The target is a nuclear transport factor 2 family protein from Bacteroidota.

Target sequence: MNTKTIFISLLLPFLFFKSFAQSAIDSLAIENTCRNYIEGWKEGDLEKISAAVSPELVKRTVMVDGESKSYTSGMSYSLFRTFSRTSRNGIQMQDFLPEEEFSYEVLIYDIMGDFAVAKTIVPKYGFFDYCQLAKFDGEWKIFNILWGWMPQQQL

Starting minibinder sequence: SKKKEFLRRVAAMLGPALARALKEAIDEDDDTVAKRMKKLMGGADDDDVAEFMTHYRRLKPIAKKYD

This is the structural model for those sequences.
Amino acid sequence: MNTKTIFISLLLPFLFFKSFAQSAIDSLAIENTCRNYIEGWKEGDLEKISAAVSPELVKRTVMVDGESKSYTSGMSYSLFRTFSRTSRNGIQMQDFLPEEEFSYEVLIYDIMGDFAVAKTIVPKYGFFDYCQLAKFDGEWKIFNILWGWMPQQQL
Amino acid sequence: SKKKEFLRRVAAMLGPALARALKEAIDEDDDTVAKRMKKLMGGADDDDVAEFMTHYRRLKPIAKKYD
Repeated sequence: MNTKTIFISLLLPFLFFKSFAQSAIDSLAIENTCRNYIEGWKEGDLEKISAAVSPELVKRTVMVDGESKSYTSGMSYSLFRTFSRTSRNGIQMQDFLPEEEFSYEVLIYDIMGDFAVAKTIVPKYGFFDYCQLAKFDGEWKIFNILWGWMPQQQL
Repeated sequence: SKKKEFLRRVAAMLGPALARALKEAIDEDDDTVAKRMKKLMGGADDDDVAEFMTHYRRLKPIAKKYD
């Protein structure tokens, strides 16, 4: 084994370790962003929402209207913040929600450089979000959400 | 009941203010609902109220179906 082969053999494990460390850093940051999104919404914490979500957020689902026709139901960033804020200041969720303990999960499906896809699941409320994230000025933020009902929550 | 479950889903996904409007103000005219919800939402601007009312009008027939 010549000197170049020995040097390359020692360099490759070091580069792999650095790549693994960066992936772990990104996973923790993405998870924290998704936690801030869910907790910000749940608690009416606008600082957590601003940390988690791009102002250019597109949040939408598909709903069925009273004539059984599908339509896209969108929610602007502004209205999303307003709804979250009112949870803190007025209308109590307990009038509508079971007494089950609040919990949520964050699942990271893929990280591709400065882009990621994740899912949040809120069992008590019966919904999920598919989240698309990217780095904005070095910070992971959600900028697209497709949400829906858990399949077993049909009326 | 189906209405209770529907309102629970609305509250969880679209906000408790919308669920309350569908529960308690469904027989009021839309202008009255909009004014009440603007106040309840901490003086939300007119664009937010208009967007809220778009959701409300689409969901109202569904909520009435469960009455």

All structures and binding effects described here are inferred by computation, not measured.

Step 1 introduces F6T + R9Q, which is predicted to destabilize the complex severely. In the starting binder, Phe6 rests against target Leu155, while Arg9 lies along target Trp149 and Gln153 to Leu155, hydrogen bonding to the Gln153 backbone. Smaller polar side chains may cover this patch poorly, but the variant cannot be placed reliably, so its contacts are unknown. The starting design remains the reference, the best so far.

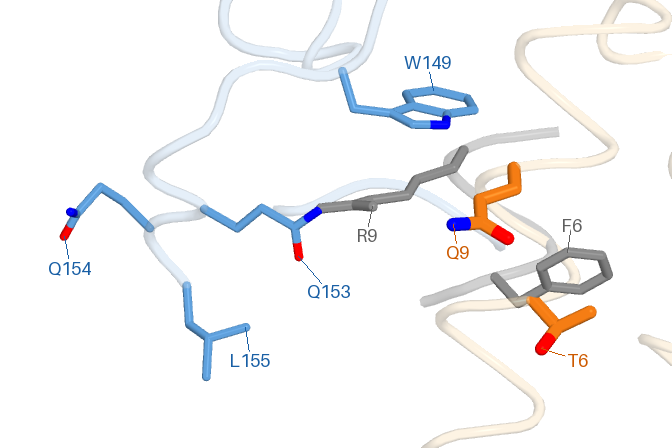
F6T + R9Q, with old side chains in gray, new ones in orange, and target Trp149, Gln153, Gln154 and Leu155 in blue. Dashes in these pictures mark polar contacts in a single prediction; the text counts only contacts that most of the models share.

In step 2, D48E is expected to leave affinity about the same. Like the aspartate, binder Glu48 hydrogen bonds to target Ser78 and Thr82 and touches target Leu79. The two hydroxyl groups seem to accept a carboxylate at either length. The reference keeps Asp48.

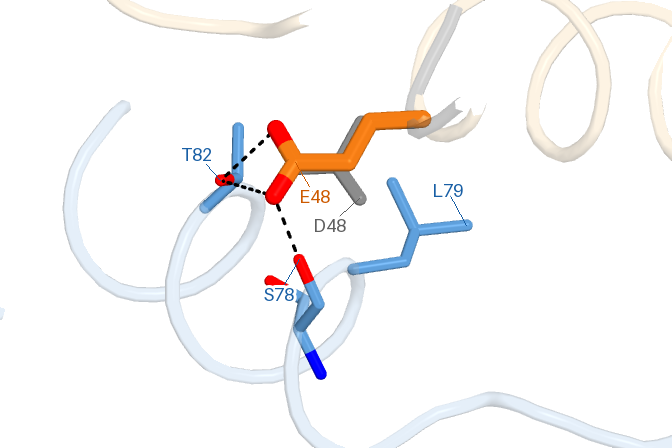
D48E beside target Ser78, Leu79 and Thr82.

Step 3 makes H55M, a mutation predicted to stabilize the complex. In binder helix 4, His55 hydrogen bonds to the backbone of target Gly74, whereas Met55 meets the ring of target Phe83. A flexible, nonpolar side chain may suit this surface better. The binder also shifts, and its Lys4 and Arg8 gain salt bridges to target Glu99 and Glu100, respectively, so the benefit need not be local. This variant becomes the reference.

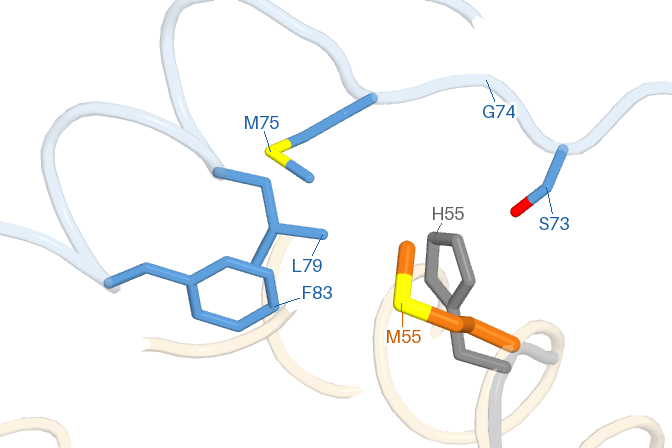
H55M with target Gly74, Met75, Leu79 and Phe83.

With M41V + M55L, step 4 is expected to reduce affinity. Val41, in binder helix 3, preserves the methionine's contacts with target Thr82, Phe83 and Arg85 and adds Thr86. Binder Leu55, however, only grazes target Phe83, and both recently gained salt bridges disappear. The shorter reach of leucine could be responsible, though the mutations are not tested separately. Neither is kept.

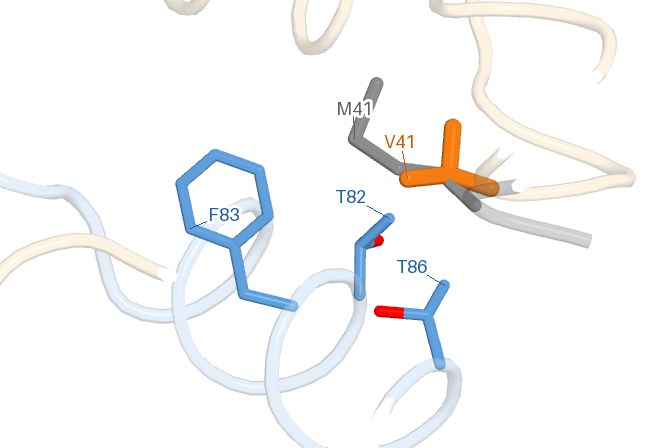
M41V next to target Thr82, Phe83 and Thr86.

Step 5 tests R8N, which is predicted to destabilize the complex. From binder helix 1, Arg8 pairs with target Glu100, hydrogen bonds to the target Lys124 backbone and lies against target Leu97 and Tyr125. Asn8 engages only target Phe96, and the binder shifts. Arginine's length and charge probably let it join sites that a short amide cannot span. The reference retains Arg8.

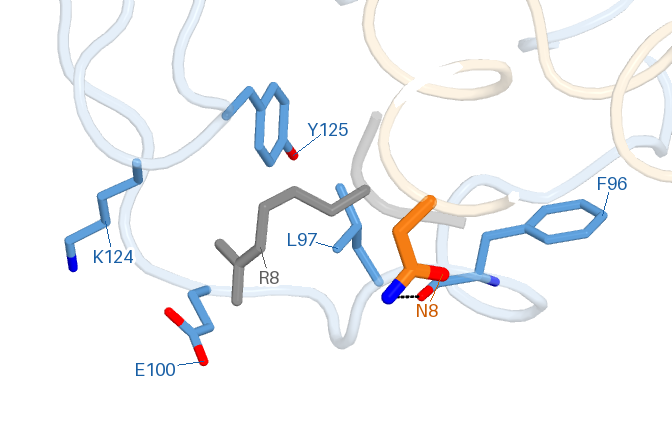
R8N among target Phe96, Leu97, Glu100, Lys124 and Tyr125.

In step 6, A12G + E51R is expected to reduce affinity sharply. Binder Ala12 sits against target Phe127 and Trp149, and binder Glu51 hydrogen bonds to the side chain and backbone of target Ser76. Glycine removes a methyl group and tends to loosen helices, while arginine cannot replace a carboxylate as an acceptor. Either could matter, but the variant has no dependable binding geometry to inspect. The reference stands.

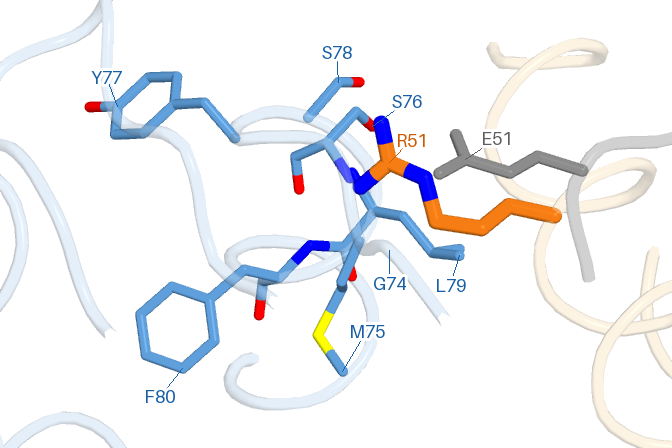
E51R near target Ser76, Ser78 and Leu79, with the variant superimposed on the earlier design's pose.

Step 7 combines P16A + F52A and is predicted to stabilize the complex. In binder helix 2, Pro16 touches target Trp41 and Tyr125; Ala16 instead meets target Gln92 as the binder repositions. Binder Ala52 still reaches target Phe83 despite losing its ring, and binder Arg8 trades target Glu100 for Glu101. Smaller side chains may let the helices settle more favorably, although neither mutation can be credited alone. Both enter the reference.

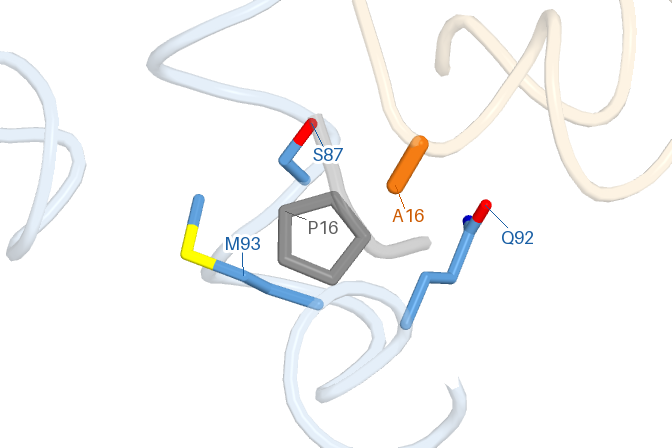
P16A with target Ser87, Gln92 and Met93, with the old binder superimposed on the new pose.

For R9W + I62L, in step 8, little change in affinity is predicted. Binder Trp9 lacks the arginine's hydrogen bond to target Gln153, but still covers target Trp149 and Leu155 and adds Met63. At binder position 62, contact moves from target Asp65 to Gly66. The broad indole may make up for the lost polar interaction. The pair is not adopted.

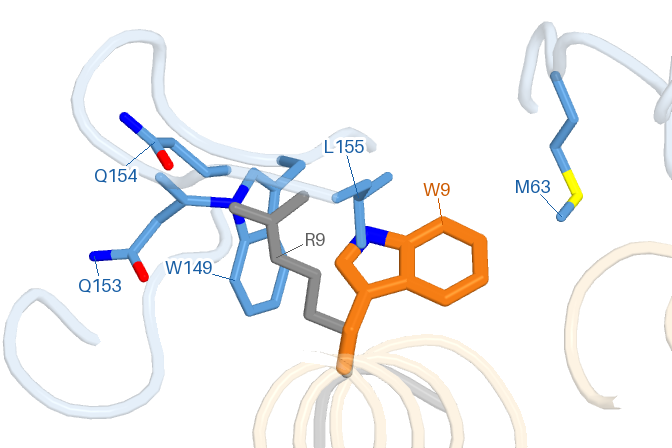
R9W beside target Met63, Trp149, Gln153 and Leu155.

Step 9 introduces A16R, with no appreciable effect expected on affinity. Where binder Ala16 touches target Gln92, Arg16 hydrogen bonds to the backbones of target Trp41, Lys42 and Ser84 and leans on target Ile91 and Met93. Meanwhile, binder Arg8 loses its salt bridge. That loss and the cost of stripping water from arginine may offset the new bonds. The reference is unchanged.

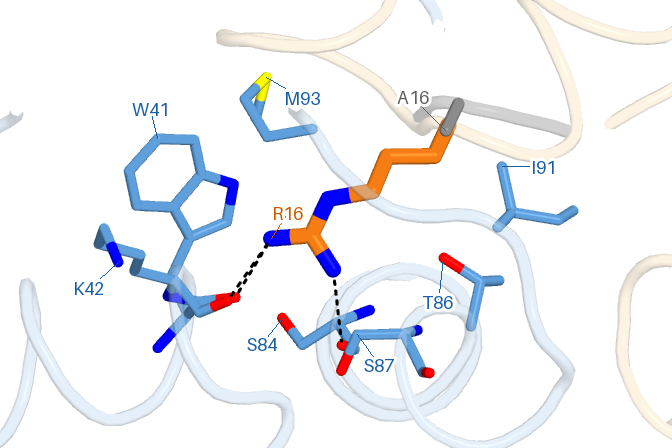
A16R among target Trp41, Lys42, Ser84, Ile91 and Met93.

In step 10, A19V + A52S is predicted to leave the complex about as stable as before. Binder Val19 contacts target Phe96 and binder Ser52 contacts target Phe83, just as the alanines do, although binder Arg20 loses its salt bridge to target Asp95. Both sites appear to tolerate a slightly larger side chain. The alanines stay.

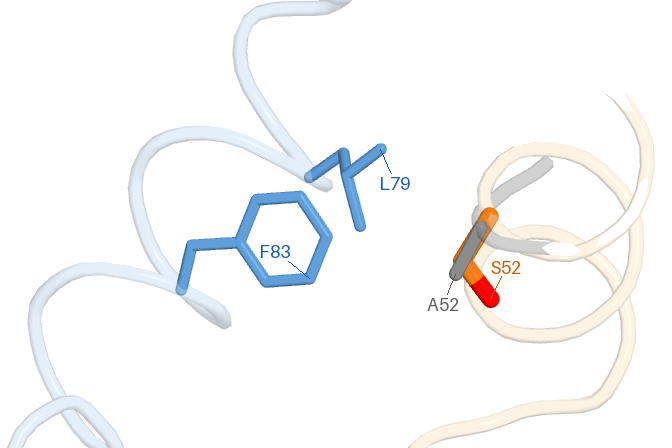
A52S next to target Leu79 and Phe83.

Step 11 tries A16Q, and predicted affinity hardly moves. Binder Gln16 only brushes target Gln92, the alanine's partner, along with target Ser87, Gln94 and Phe96. Since alanine, arginine and glutamine fare alike, extra reach here seems to bring no net benefit. The reference keeps Ala16.

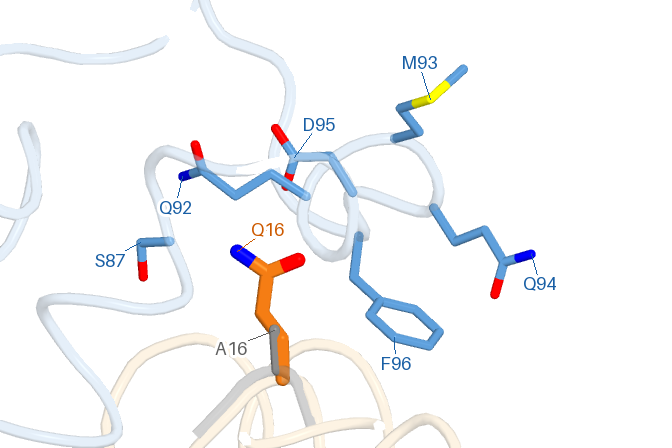
A16Q near target Ser87, Gln92, Gln94 and Phe96.

The mutations of step 12, M55W + R58Y, are expected to reduce affinity. Binder Met55 now lies against target Met75 and Leu79; Trp55 instead meets target Met63, Ser73 and Trp147 and hydrogen bonds to the target Gly74 backbone. Binder Tyr58 maintains the arginine's contact with target Tyr71 but forfeits its salt bridge to target Asp65. Added bulk, lost charge pairing or both may be at fault. Neither mutation is retained.

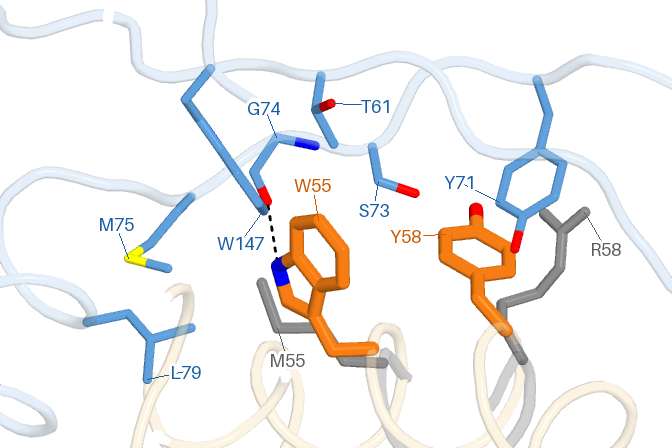
M55W + R58Y with target Tyr71, Ser73, Gly74, Met75, Leu79 and Trp147.

Step 13 pairs A12W + R58Y and is predicted to destabilize the complex greatly. Binder Ala12 fits against target Leu97 and Phe127, whereas Trp12 also extends to target Trp41, Lys42, Phe102, Val122 and Tyr125. Binder Arg8 loses its salt bridge and approaches the like charge of target Lys124, and binder Tyr58 again cannot pair with target Asp65. Because step 12 shares R58Y yet suffers less, the indole at position 12 plausibly adds to the damage by displacing its neighbors. The reference stands.

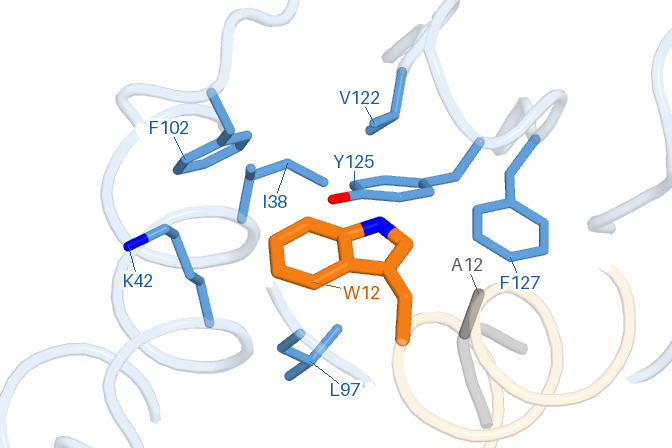
A12W among target Lys42, Leu97, Phe102, Val122, Tyr125 and Phe127.

In step 14, L40I + E51D is expected to reduce affinity. Binder Leu40 makes a backbone hydrogen bond to target Gln92, which Ile40 lacks. Binder Asp51, one methylene shorter than glutamate, scarcely reaches target Ser76 and Leu79 and loses the hydrogen bonds to the serine. Even conservative mutations can evidently upset polar contacts that depend on geometry, though each one's share is unknown. Both are discarded.

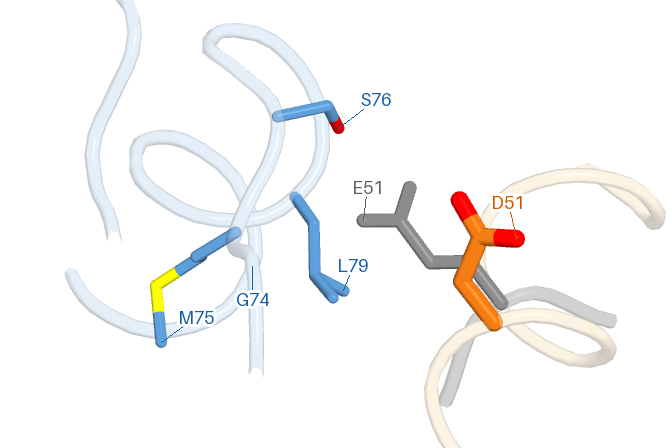
E51D beside target Gly74, Met75, Ser76 and Leu79.

Step 15 makes A11L + M55Y, for which strong destabilization is predicted. Binder Leu11 adds target Met93 to the alanine's contact with target Phe96. Binder Tyr55 gives up target Met75 and hydrogen bonds to target Ser73 and Gly74. Elsewhere, binder Arg8 loses its salt bridge and binder Arg9 its hydrogen bond, suggesting that one or both larger residues disturb the seating of helix 1. The pair is dropped.

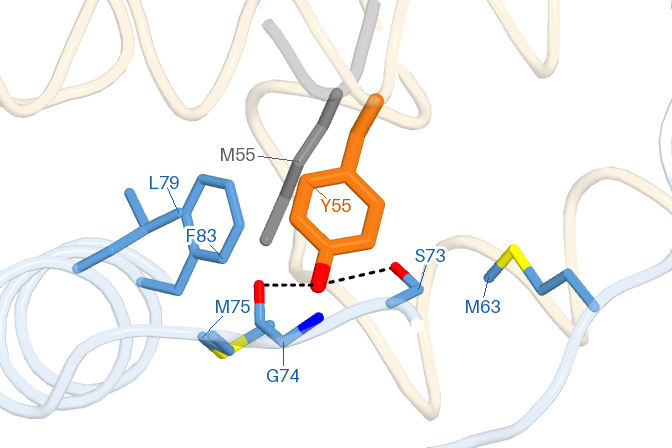
M55Y with target Ser73, Gly74, Met75 and Leu79.

With M13Q + R20M, step 16 is expected to enhance affinity. Binder Met13 lies among target Phe127, Trp147 and Trp149; Gln13 keeps the first two contacts and adds hydrogen bonds to target Lys59 and Asp129. Binder Met20 stays against target Phe96 but lacks the arginine's salt bridge to target Asp95. Satisfying polar groups beside the aromatic rings is a plausible source of the gain, although M13Q is not tested alone. This variant becomes the reference.

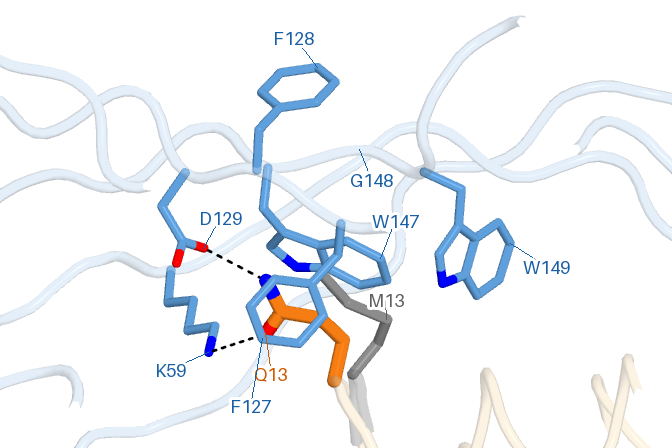
M13Q among target Lys59, Phe127, Asp129, Trp147 and Trp149.

Step 17 introduces G15Y, which is predicted to destabilize the complex severely. Gly15, in the loop between binder helices 1 and 2, only skims target Phe83. Tyr15 contacts target Trp41, Met75, Phe80 and Phe83 and hydrogen bonds to target Lys59, but binder Arg8 loses its links to target Phe96 and Glu101. The new contacts do not explain so large a penalty; the turn may need glycine's small size or backbone freedom. The reference keeps Gly15.

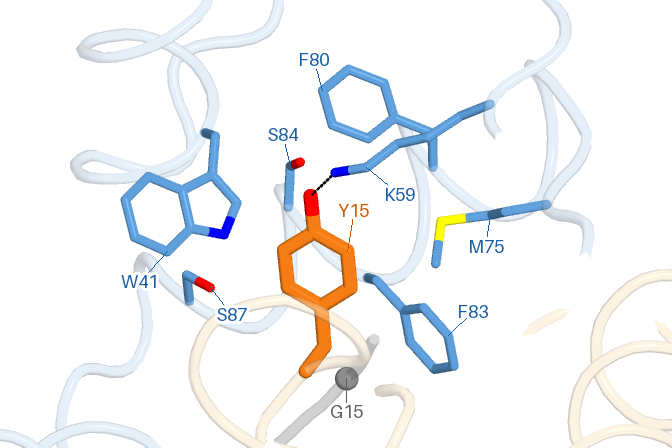
G15Y with target Trp41, Lys59, Met75, Phe80 and Phe83.

The best design overall is that of step 16, carrying M13Q + P16A + R20M + F52A + H55M. Its interface is modelled with confidence, and the mutations together are expected to enhance affinity greatly over the start.

Final sequence: SKKKEFLRRVAAQLGAALAMALKEAIDEDDDTVAKRMKKLMGGADDDDVAEAMTMYRRLKPIAKKYD

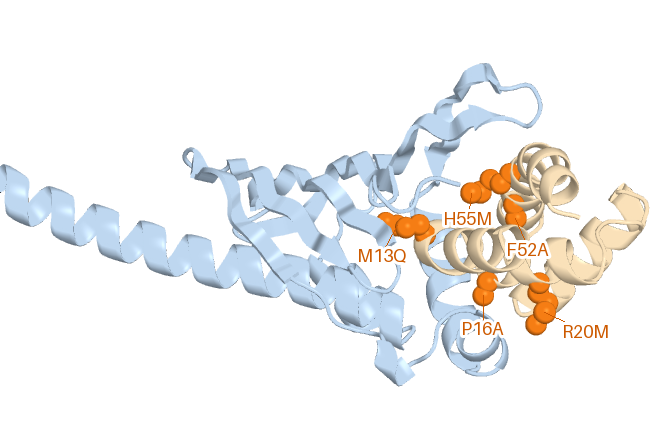
The final complex, with the target in pale blue, the binder in pale orange and side chains that differ from the start as orange spheres.

Against this target, the predictions favor an interface carried mainly by binder helices 1 and 4. Helix 1 does best with a long cation at position 8 to reach target Glu101, a large side chain at 9 over target Trp149 and Leu155, and alanine at 12 against target Leu97 and Phe127. Glutamine at 13 suits both the target's aromatic rings and its Lys59 and Asp129. Binder Leu7, Ala11, Ala19 and Met20 supply nonpolar surface around target Phe96, while position 16 accepts varied side chains.

In helix 4, the favored residues are either acid at 48 for target Ser78 and Thr82, glutamate at 51 for target Ser76, a small residue at 52 beside target Phe83, and arginine at 58 opposite target Asp65. Methionine is preferred at 55, although it makes no clear contact in the final model. Many of these preferences rest on paired mutations and remain tentative.

The predictions argue against shortening binder Arg8 or putting a bulky ring in place of binder Gly15 and, less certainly, against glycine or tryptophan at 12, aromatic residues at 55, and a shorter or positive side chain at 51. They give little reason to add bulk for new contacts when it costs the salt bridges and hydrogen bonds already in place.